A nanobody against an archaeal L7Ae-family protein, mutation by mutation

The starting design was a 125-residue nanobody (VHH) modelled with its CDR3 loop lying along a strand and a neighbouring helix of the target, a ribosomal L7Ae/L30e/S12e/Gadd45 family protein from a Candidatus Aenigmatarchaeota archaeon. All structures and binding effects described here were computed, and none was measured.

Target sequence: MQNIPTTSKLPPGKAVIGIREVVKSIKAGKAKKVIAASNCPKTLVDKVNDSGKVIVEIFEGDSKDLGTKLGKPFPVSVAAFS

Starting nanobody: QVQLQESGGGLVQAGGSLRLSCAASGRTSIIYTMGWFRQAPGKEREFVATIALSDGRTYYTDSVKGRFTISRDNAKNTVYLQMNSLKPDDTAVYYCAAGRVVLTPSPSEKWISYWGQGTQVTVSS

A model of the two together, with the target as the first chain:
Amino acid sequence: MQNIPTTSKLPPGKAVIGIREVVKSIKAGKAKKVIAASNCPKTLVDKVNDSGKVIVEIFEGDSKDLGTKLGKPFPVSVAAFS
Amino acid sequence: QVQLQESGGGLVQAGGSLRLSCAASGRTSIIYTMGWFRQAPGKEREFVATIALSDGRTYYTDSVKGRFTISRDNAKNTVYLQMNSLKPDDTAVYYCAAGRVVLTPSPSEKWISYWGQGTQVTVSS
Repeated sequence: MQNIPTTSKLPPGKAVIGIREVVKSIKAGKAKKVIAASNCPKTLVDKVNDSGKVIVEIFEGDSKDLGTKLGKPFPVSVAAFS
Repeated sequence: QVQLQESGGGLVQAGGSLRLSCAASGRTSIIYTMGWFRQAPGKEREFVATIALSDGRTYYTDSVKGRFTISRDNAKNTVYLQMNSLKPDDTAVYYCAAGRVVLTPSPSEKWISYWGQGTQVTVSS
């Protein structure tokens, strides 16, 4: 894929997927960055931001695109990376 | 918790320049994007420019590319909008905006958490 934008790259490492697991990872002090799909509800992003110190970036794509980028057969709204 | 204060607006003739400033104060460690939106009379507020505070990436609406430049001074928690080659269509109230997420290239108001009060820019023919 020759012209993948830098902002569409995912952090290295294994993703923690889903709001419950993402919040748990933040509260445990493990997550450094969260990637949220462009169509992620603002209430979920607010919950992530309120759960602890983490940088949230909006993915250049919706939840179907983020799921595909993560190698998942289902949409993903939020994913955390250590 | 975060306050945004714009300055630098005013009246200018077409072809002229203005520089807008926006100083952020309060809990500035929680903001990751700053930028500018504008609202002309009778129109919806529209995106103008954003800058990601983490890496300095910028994004502009098409109608201002090549004429406007957004920049930042992290030491002062301040962003600037240098507006050159101004046109009457640039007349609007310009709002400083800040978000709690890194927002490039997605310029949606959805992700803006803090707004300034706005500064008027008027470009006469």

Numbering is sequential along each chain, with no antibody scheme. In CDR3, Val102 paired its backbone with target Val56 and Ile58, like an added strand, and leaned on Glu57. Binder Val101 rested against target Val56 and Ile58, while Trp111 covered target Lys42, Val45 and Ile58. Binder Arg100 lay against target Asn49, shared a backbone hydrogen bond with it and formed a salt bridge with Asp50. Binder Lys110 hydrogen-bonded to the target backbone at Ser38 and Cys40 and ran alongside Lys42. Binder Pro105 touched target Glu60, and Tyr32 of CDR1 met target Ile55. Each mutant was built on the running best, initially this design, and compared with it.

The mutation p.Trp111Tyr scored far below the starting design. Tryptophan had spanned target Lys42 and Val45 on the helix and Ile58 on the strand, whereas the tyrosine mutant could not be placed reliably. A smaller, more polar ring may cover this largely nonpolar surface less well.

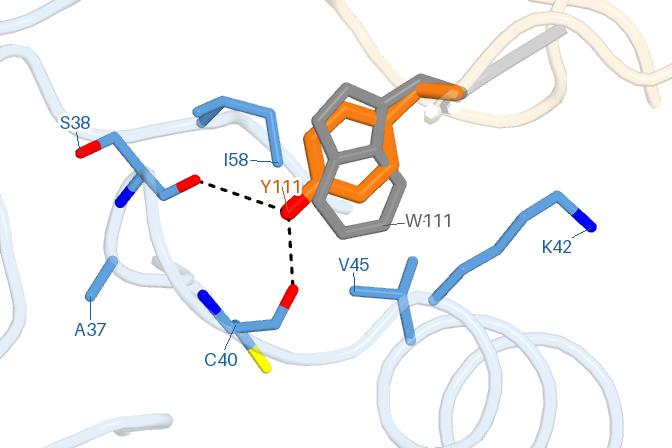
Binder p.Trp111Tyr, with the old side chain in gray, the new one in orange and target residues, including Lys42, Val45 and Ile58, in blue. Each close-up shows one of several predicted models, with close polar atoms joined by dashes; a bond that most other predictions lack is treated as absent in the text.

With p.Tyr32Trp + p.Arg100Gly, predicted affinity fell steeply. The pair enlarged the ring beside target Ile55 and deleted the side chain that had reached target Asp50. No dependable binding pose emerged, and the effects of added bulk, lost charge and a looser backbone could not be separated.

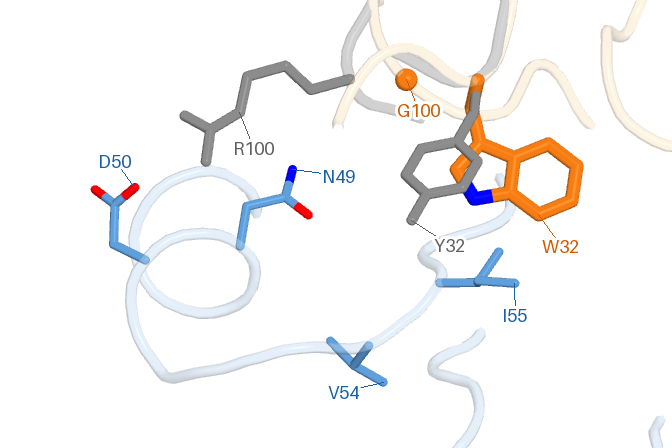
Binder p.Tyr32Trp + p.Arg100Gly laid onto the earlier pose, with target Asn49, Asp50, Val54 and Ile55.

The mutant p.Arg100Pro + p.Lys110Glu was strongly disfavored by the calculation, and its placement was uncertain. Proline cannot reproduce arginine's salt bridge to target Asp50, and glutamate cannot donate lysine's hydrogen bonds to the target backbone at Ser38 and Cys40. Either loss could have contributed.

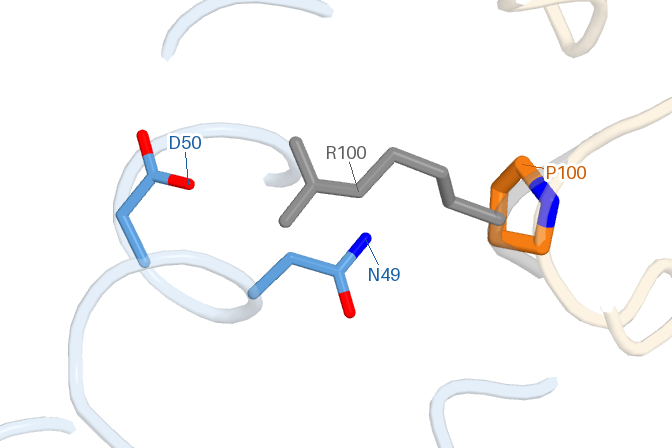
Binder p.Arg100Pro laid onto the earlier pose, beside target Asn49 and Asp50.

Next, p.Arg57Asn + p.Ser106Phe ranked far lower than the starting design. Binder Arg57, in CDR2, had only grazed target Thr6, and asparagine made no lasting contact. Neither serine nor phenylalanine at binder position 106 engaged the target consistently, though Pro105 gained a contact with target Pro5. These small shifts did not explain so large a drop.

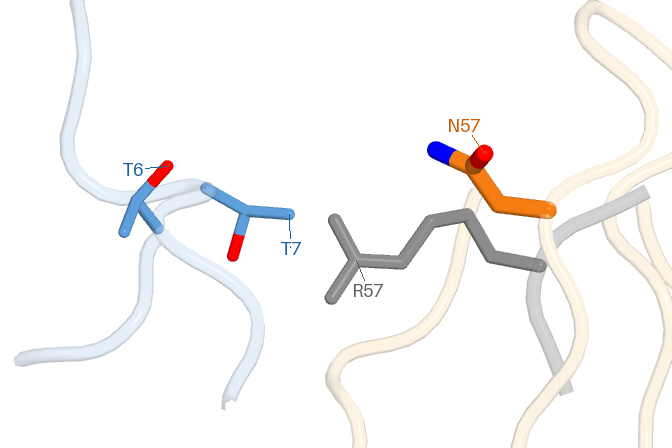
Binder p.Arg57Asn with target Thr6 and Thr7.

For p.Arg100Lys + p.Lys110Asp, predicted affinity fell sharply, and the model settled on no trustworthy arrangement. Lysine preserved the charge that had faced target Asp50, but not arginine's reach or flat guanidinium group. Aspartate put a short acid where an amine had bonded to the target backbone. The blame could not be divided between them.

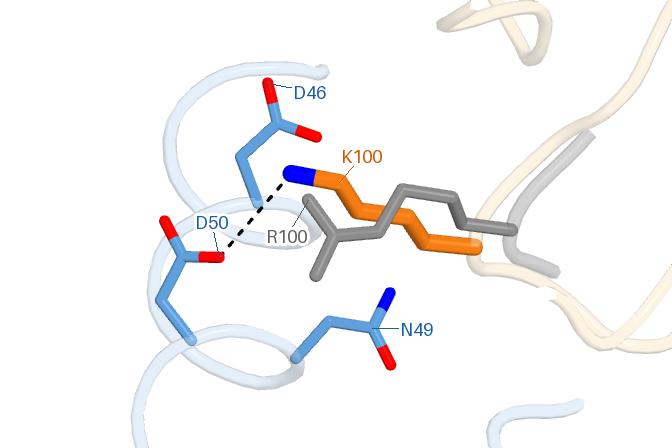
Binder p.Arg100Lys with target Asp46, Asn49 and Asp50.

The mutation p.Pro105Gly was predicted to be beneficial and became the running best. Proline had simply rested against target Glu60, whereas glycine made a backbone hydrogen bond to it. Nearby, binder Leu103 now met target Ile58 and binder Thr104 met target Glu57. Glycine has the backbone NH that proline lacks and far more freedom to turn, which plausibly let the loop settle along the target strand.

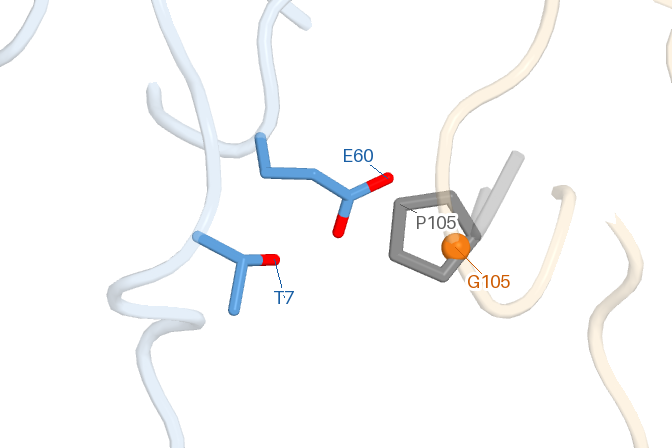
Binder p.Pro105Gly with target Thr7 and Glu60.

On the Gly105 background, p.Val102Ile scored below the running best. Isoleucine kept the backbone pairing with target Val56 and Ile58 and the contact with Glu57, and it also reached Ile55. Binder Thr104 additionally touched target Glu60. The contacts offered no clear cause, although the larger side chain may have fitted less comfortably beside the strand.

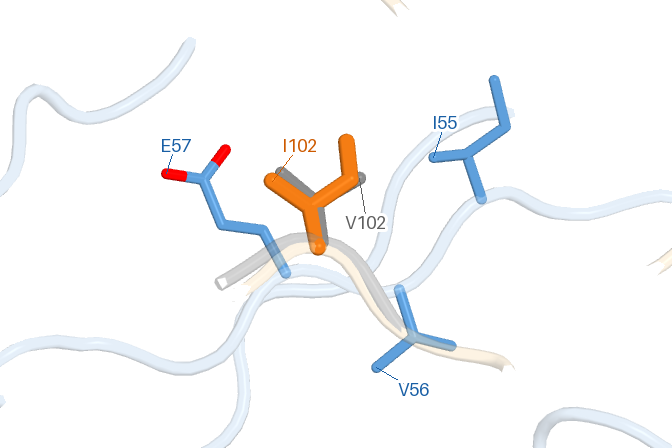
Binder p.Val102Ile with target Ile55, Val56 and Glu57.

The pair p.Val101Thr + p.Gly105Pro ranked much lower and gave no reliable pose. Restoring proline undid the earlier improvement beside target Glu60, while threonine introduced a hydroxyl where valine had met target Val56 and Ile58. This mutant differed from the starting design only by Thr101, so threonine appeared poorly tolerated, at least in a loop containing Pro105.

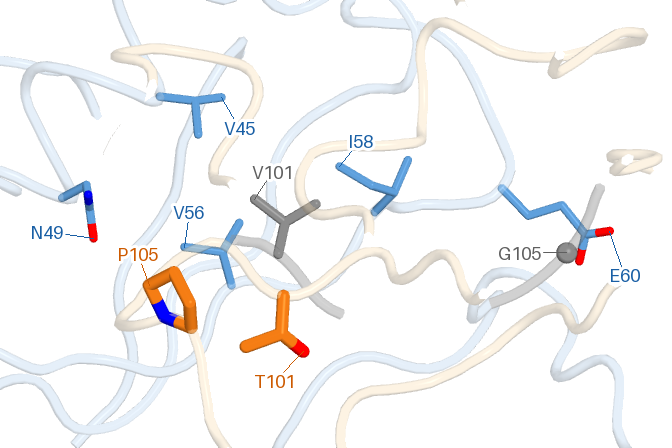
Binder p.Val101Thr + p.Gly105Pro with target Val45, Asn49, Val56, Ile58 and Glu60.

The mutation p.Val101Phe was predicted to be neutral and was not kept. The ring retained valine's contacts with target Val56 and Ile58 and extended to Val45, Asp46 and Asn49 on the helix. Binder Arg100 gained a salt bridge to target Asp46 but lost its hold on Asn49, and binder Thr104 left target Glu57. The gains and losses may have cancelled.

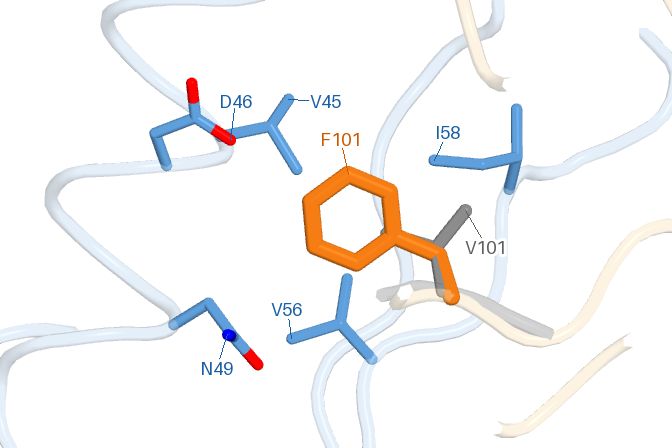
Binder p.Val101Phe with target Val45, Asp46, Asn49, Val56 and Ile58.

Predicted affinity hardly moved with p.Thr104Ser, so threonine stayed. It had leaned on target Glu57 and hydrogen-bonded to the backbone of Ile58, whereas serine only brushed those residues and target Thr6, Ser8 and Glu60. That suggested the threonine contacts contributed little.

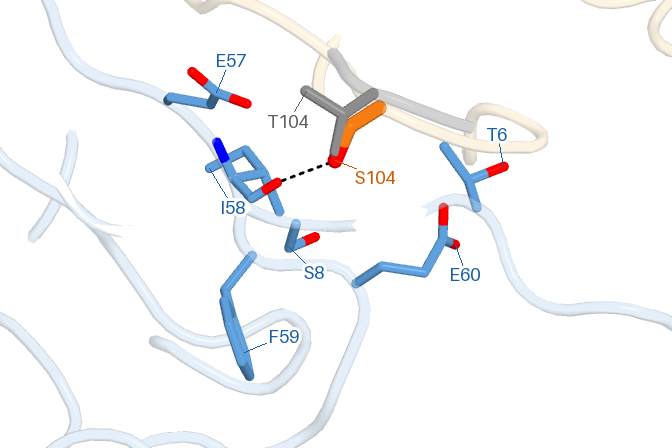
Binder p.Thr104Ser with target residues including Glu57, Ile58 and Glu60.

The mutant p.Ala52Leu + p.Ser113Asp scored above the running best, and both mutations were carried forward with Gly105. Binder Ser113 had scarcely reached target Lys42, but aspartate formed a salt bridge with it, despite lying near the like-charged target Asp46. Position 52, in CDR2, had no persistent target contact before or after. Target Glu57 meanwhile lost a salt bridge with binder Arg57 and its contact with binder Thr104. The new charge pair was the most visible explanation, but neither mutation was tried alone, and leucine could have helped indirectly.

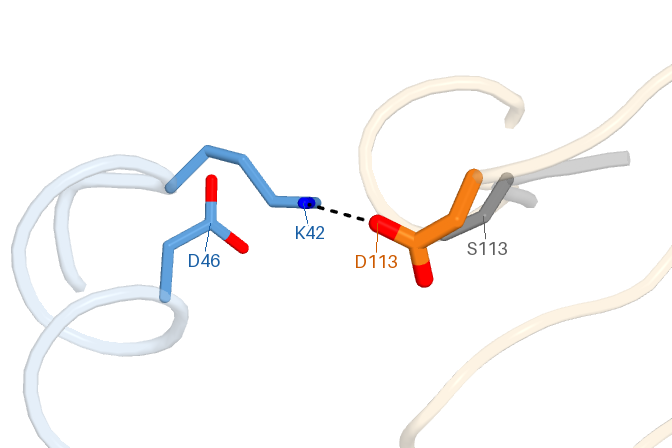
Binder p.Ser113Asp with target Lys42 and Asp46.

The mutation p.Leu103Ile ranked about level with this new running best and was not adopted. Leucine had lain against target Ile58, while isoleucine, which branches closer to the backbone, made no consistent contact. That piece of packing therefore seemed dispensable.

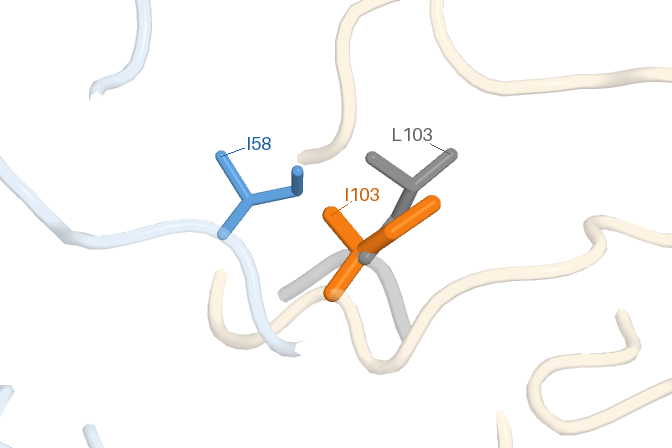
Binder p.Leu103Ile with target Ile58.

The calculation disfavored p.Lys110Leu. Lysine had hydrogen-bonded to the target backbone at Ser38 and Cys40 and rested along Lys42, but leucine merely skimmed Lys42. This target loop probably suits a long side chain with a hydrogen-bond donor at its tip, which a short hydrocarbon branch cannot imitate.

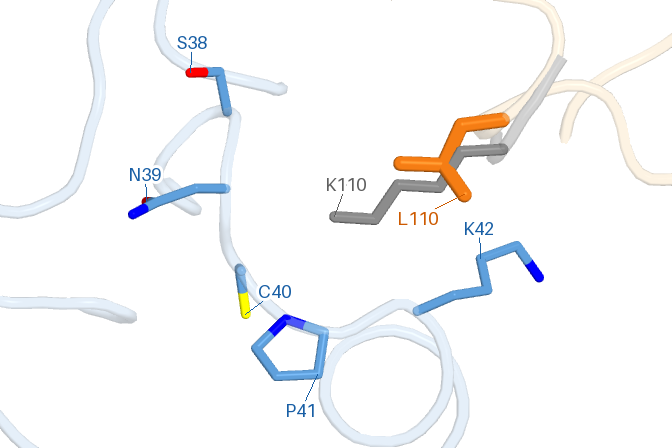
Binder p.Lys110Leu with the target stretch from Ser38 to Lys42.

With p.Val101Ser, predicted affinity was essentially unchanged, and valine was retained. Serine still touched target Val56 and Ile58, although binder Arg100 lost its backbone hydrogen bond with target Asn49. Since both phenylalanine and serine were tolerated, position 101 seemed permissive when Gly105 was present, and polarity alone could not account for the earlier threonine result.

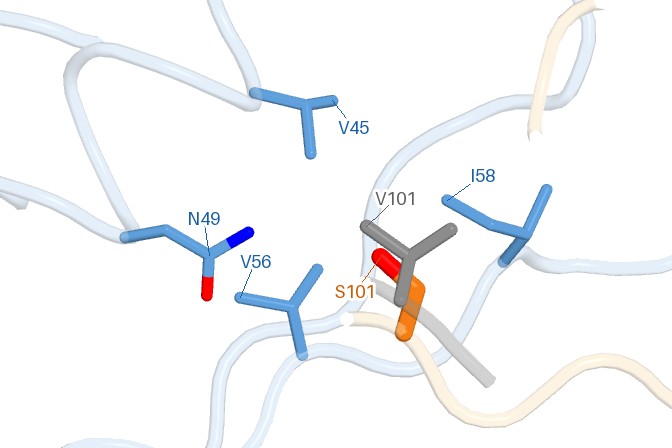
Binder p.Val101Ser with target Val45, Asn49, Val56 and Ile58.

The combination p.Tyr32Ile + p.Trp111Tyr was predicted to be strongly deleterious. Isoleucine kept only a faint contact with target Ile55, where Tyr32 had rested. Tyr111 still covered target Lys42, Val45 and Ile58, and it exchanged tryptophan's packing against Cys40 for hydrogen bonds to the backbone of Ser38 and Cys40. Binder Lys110 lost its own bond to target Ser38 and gained contact with Pro41, hinting that tyrosine competed with it. The drop agreed with the earlier result for p.Trp111Tyr alone, though Ile32 may have added to it.

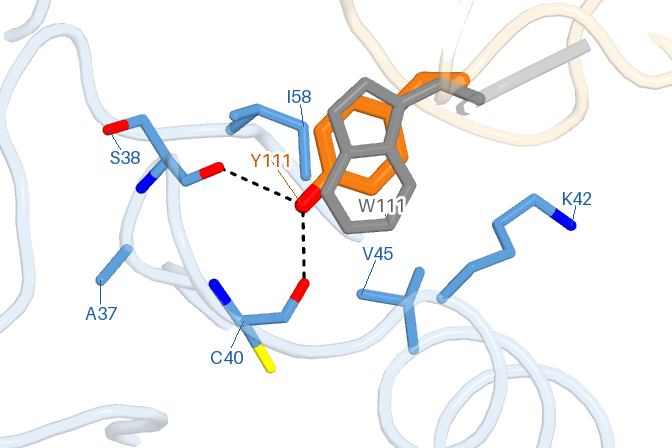
Binder p.Trp111Tyr with target residues including Ser38, Cys40, Lys42, Val45 and Ile58.

The mutation p.Arg100His scored far below the running best. Arginine had engaged target Asn49 and Asp50, whereas histidine only grazed Asn49, without the backbone hydrogen bond or the salt bridge. Being shorter and mostly uncharged at neutral pH, histidine probably lacked both the reach and the charge for this acidic helix.

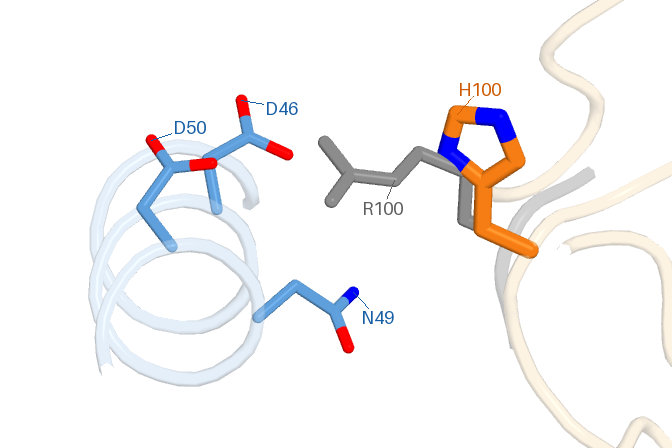
Binder p.Arg100His with target Asp46, Asn49 and Asp50.

The best design overall was p.Ala52Leu + p.Pro105Gly + p.Ser113Asp, which ranked far higher than the start and had a confidently predicted interface. In its model, the hydrogen bond to target Glu60 came from binder Thr104.

Final nanobody: QVQLQESGGGLVQAGGSLRLSCAASGRTSIIYTMGWFRQAPGKEREFVATILLSDGRTYYTDSVKGRFTISRDNAKNTVYLQMNSLKPDDTAVYYCAAGRVVLTGSPSEKWIDYWGQGTQVTVSS

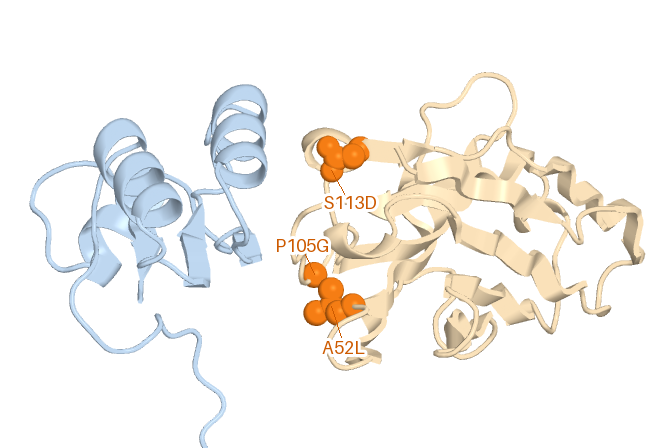
The whole final complex, with the target pale blue, the binder pale orange and the side chains that differ from the start as orange spheres.

Taken together, the predictions favored a CDR3 that paired its backbone with target Val56 and Ile58, with valine preferred to isoleucine at binder position 102. Around that pairing, they favored the long, positive Arg100 against target Asn49 and Asp50, the hydrogen-bond donor Lys110 at the target's Ser38 and Cys40 backbone, and the broad Trp111 ring over target Lys42, Val45 and Ile58. Glycine was preferred to proline at binder position 105, and an acid at 113 facing target Lys42 was favored in company with binder Leu52. Binder Tyr32 was changed only in pairs, so its own importance remained open, while positions 101, 103 and 104 allowed some variation.

The calculations argued against histidine at binder position 100, leucine at 110, tyrosine at 111 and threonine at 101 alongside Pro105. Every pair that replaced Arg100 also ranked far lower, as did Asn57 with Phe106. Extra contacts from a bulkier side chain at 101 or 102 brought no predicted gain.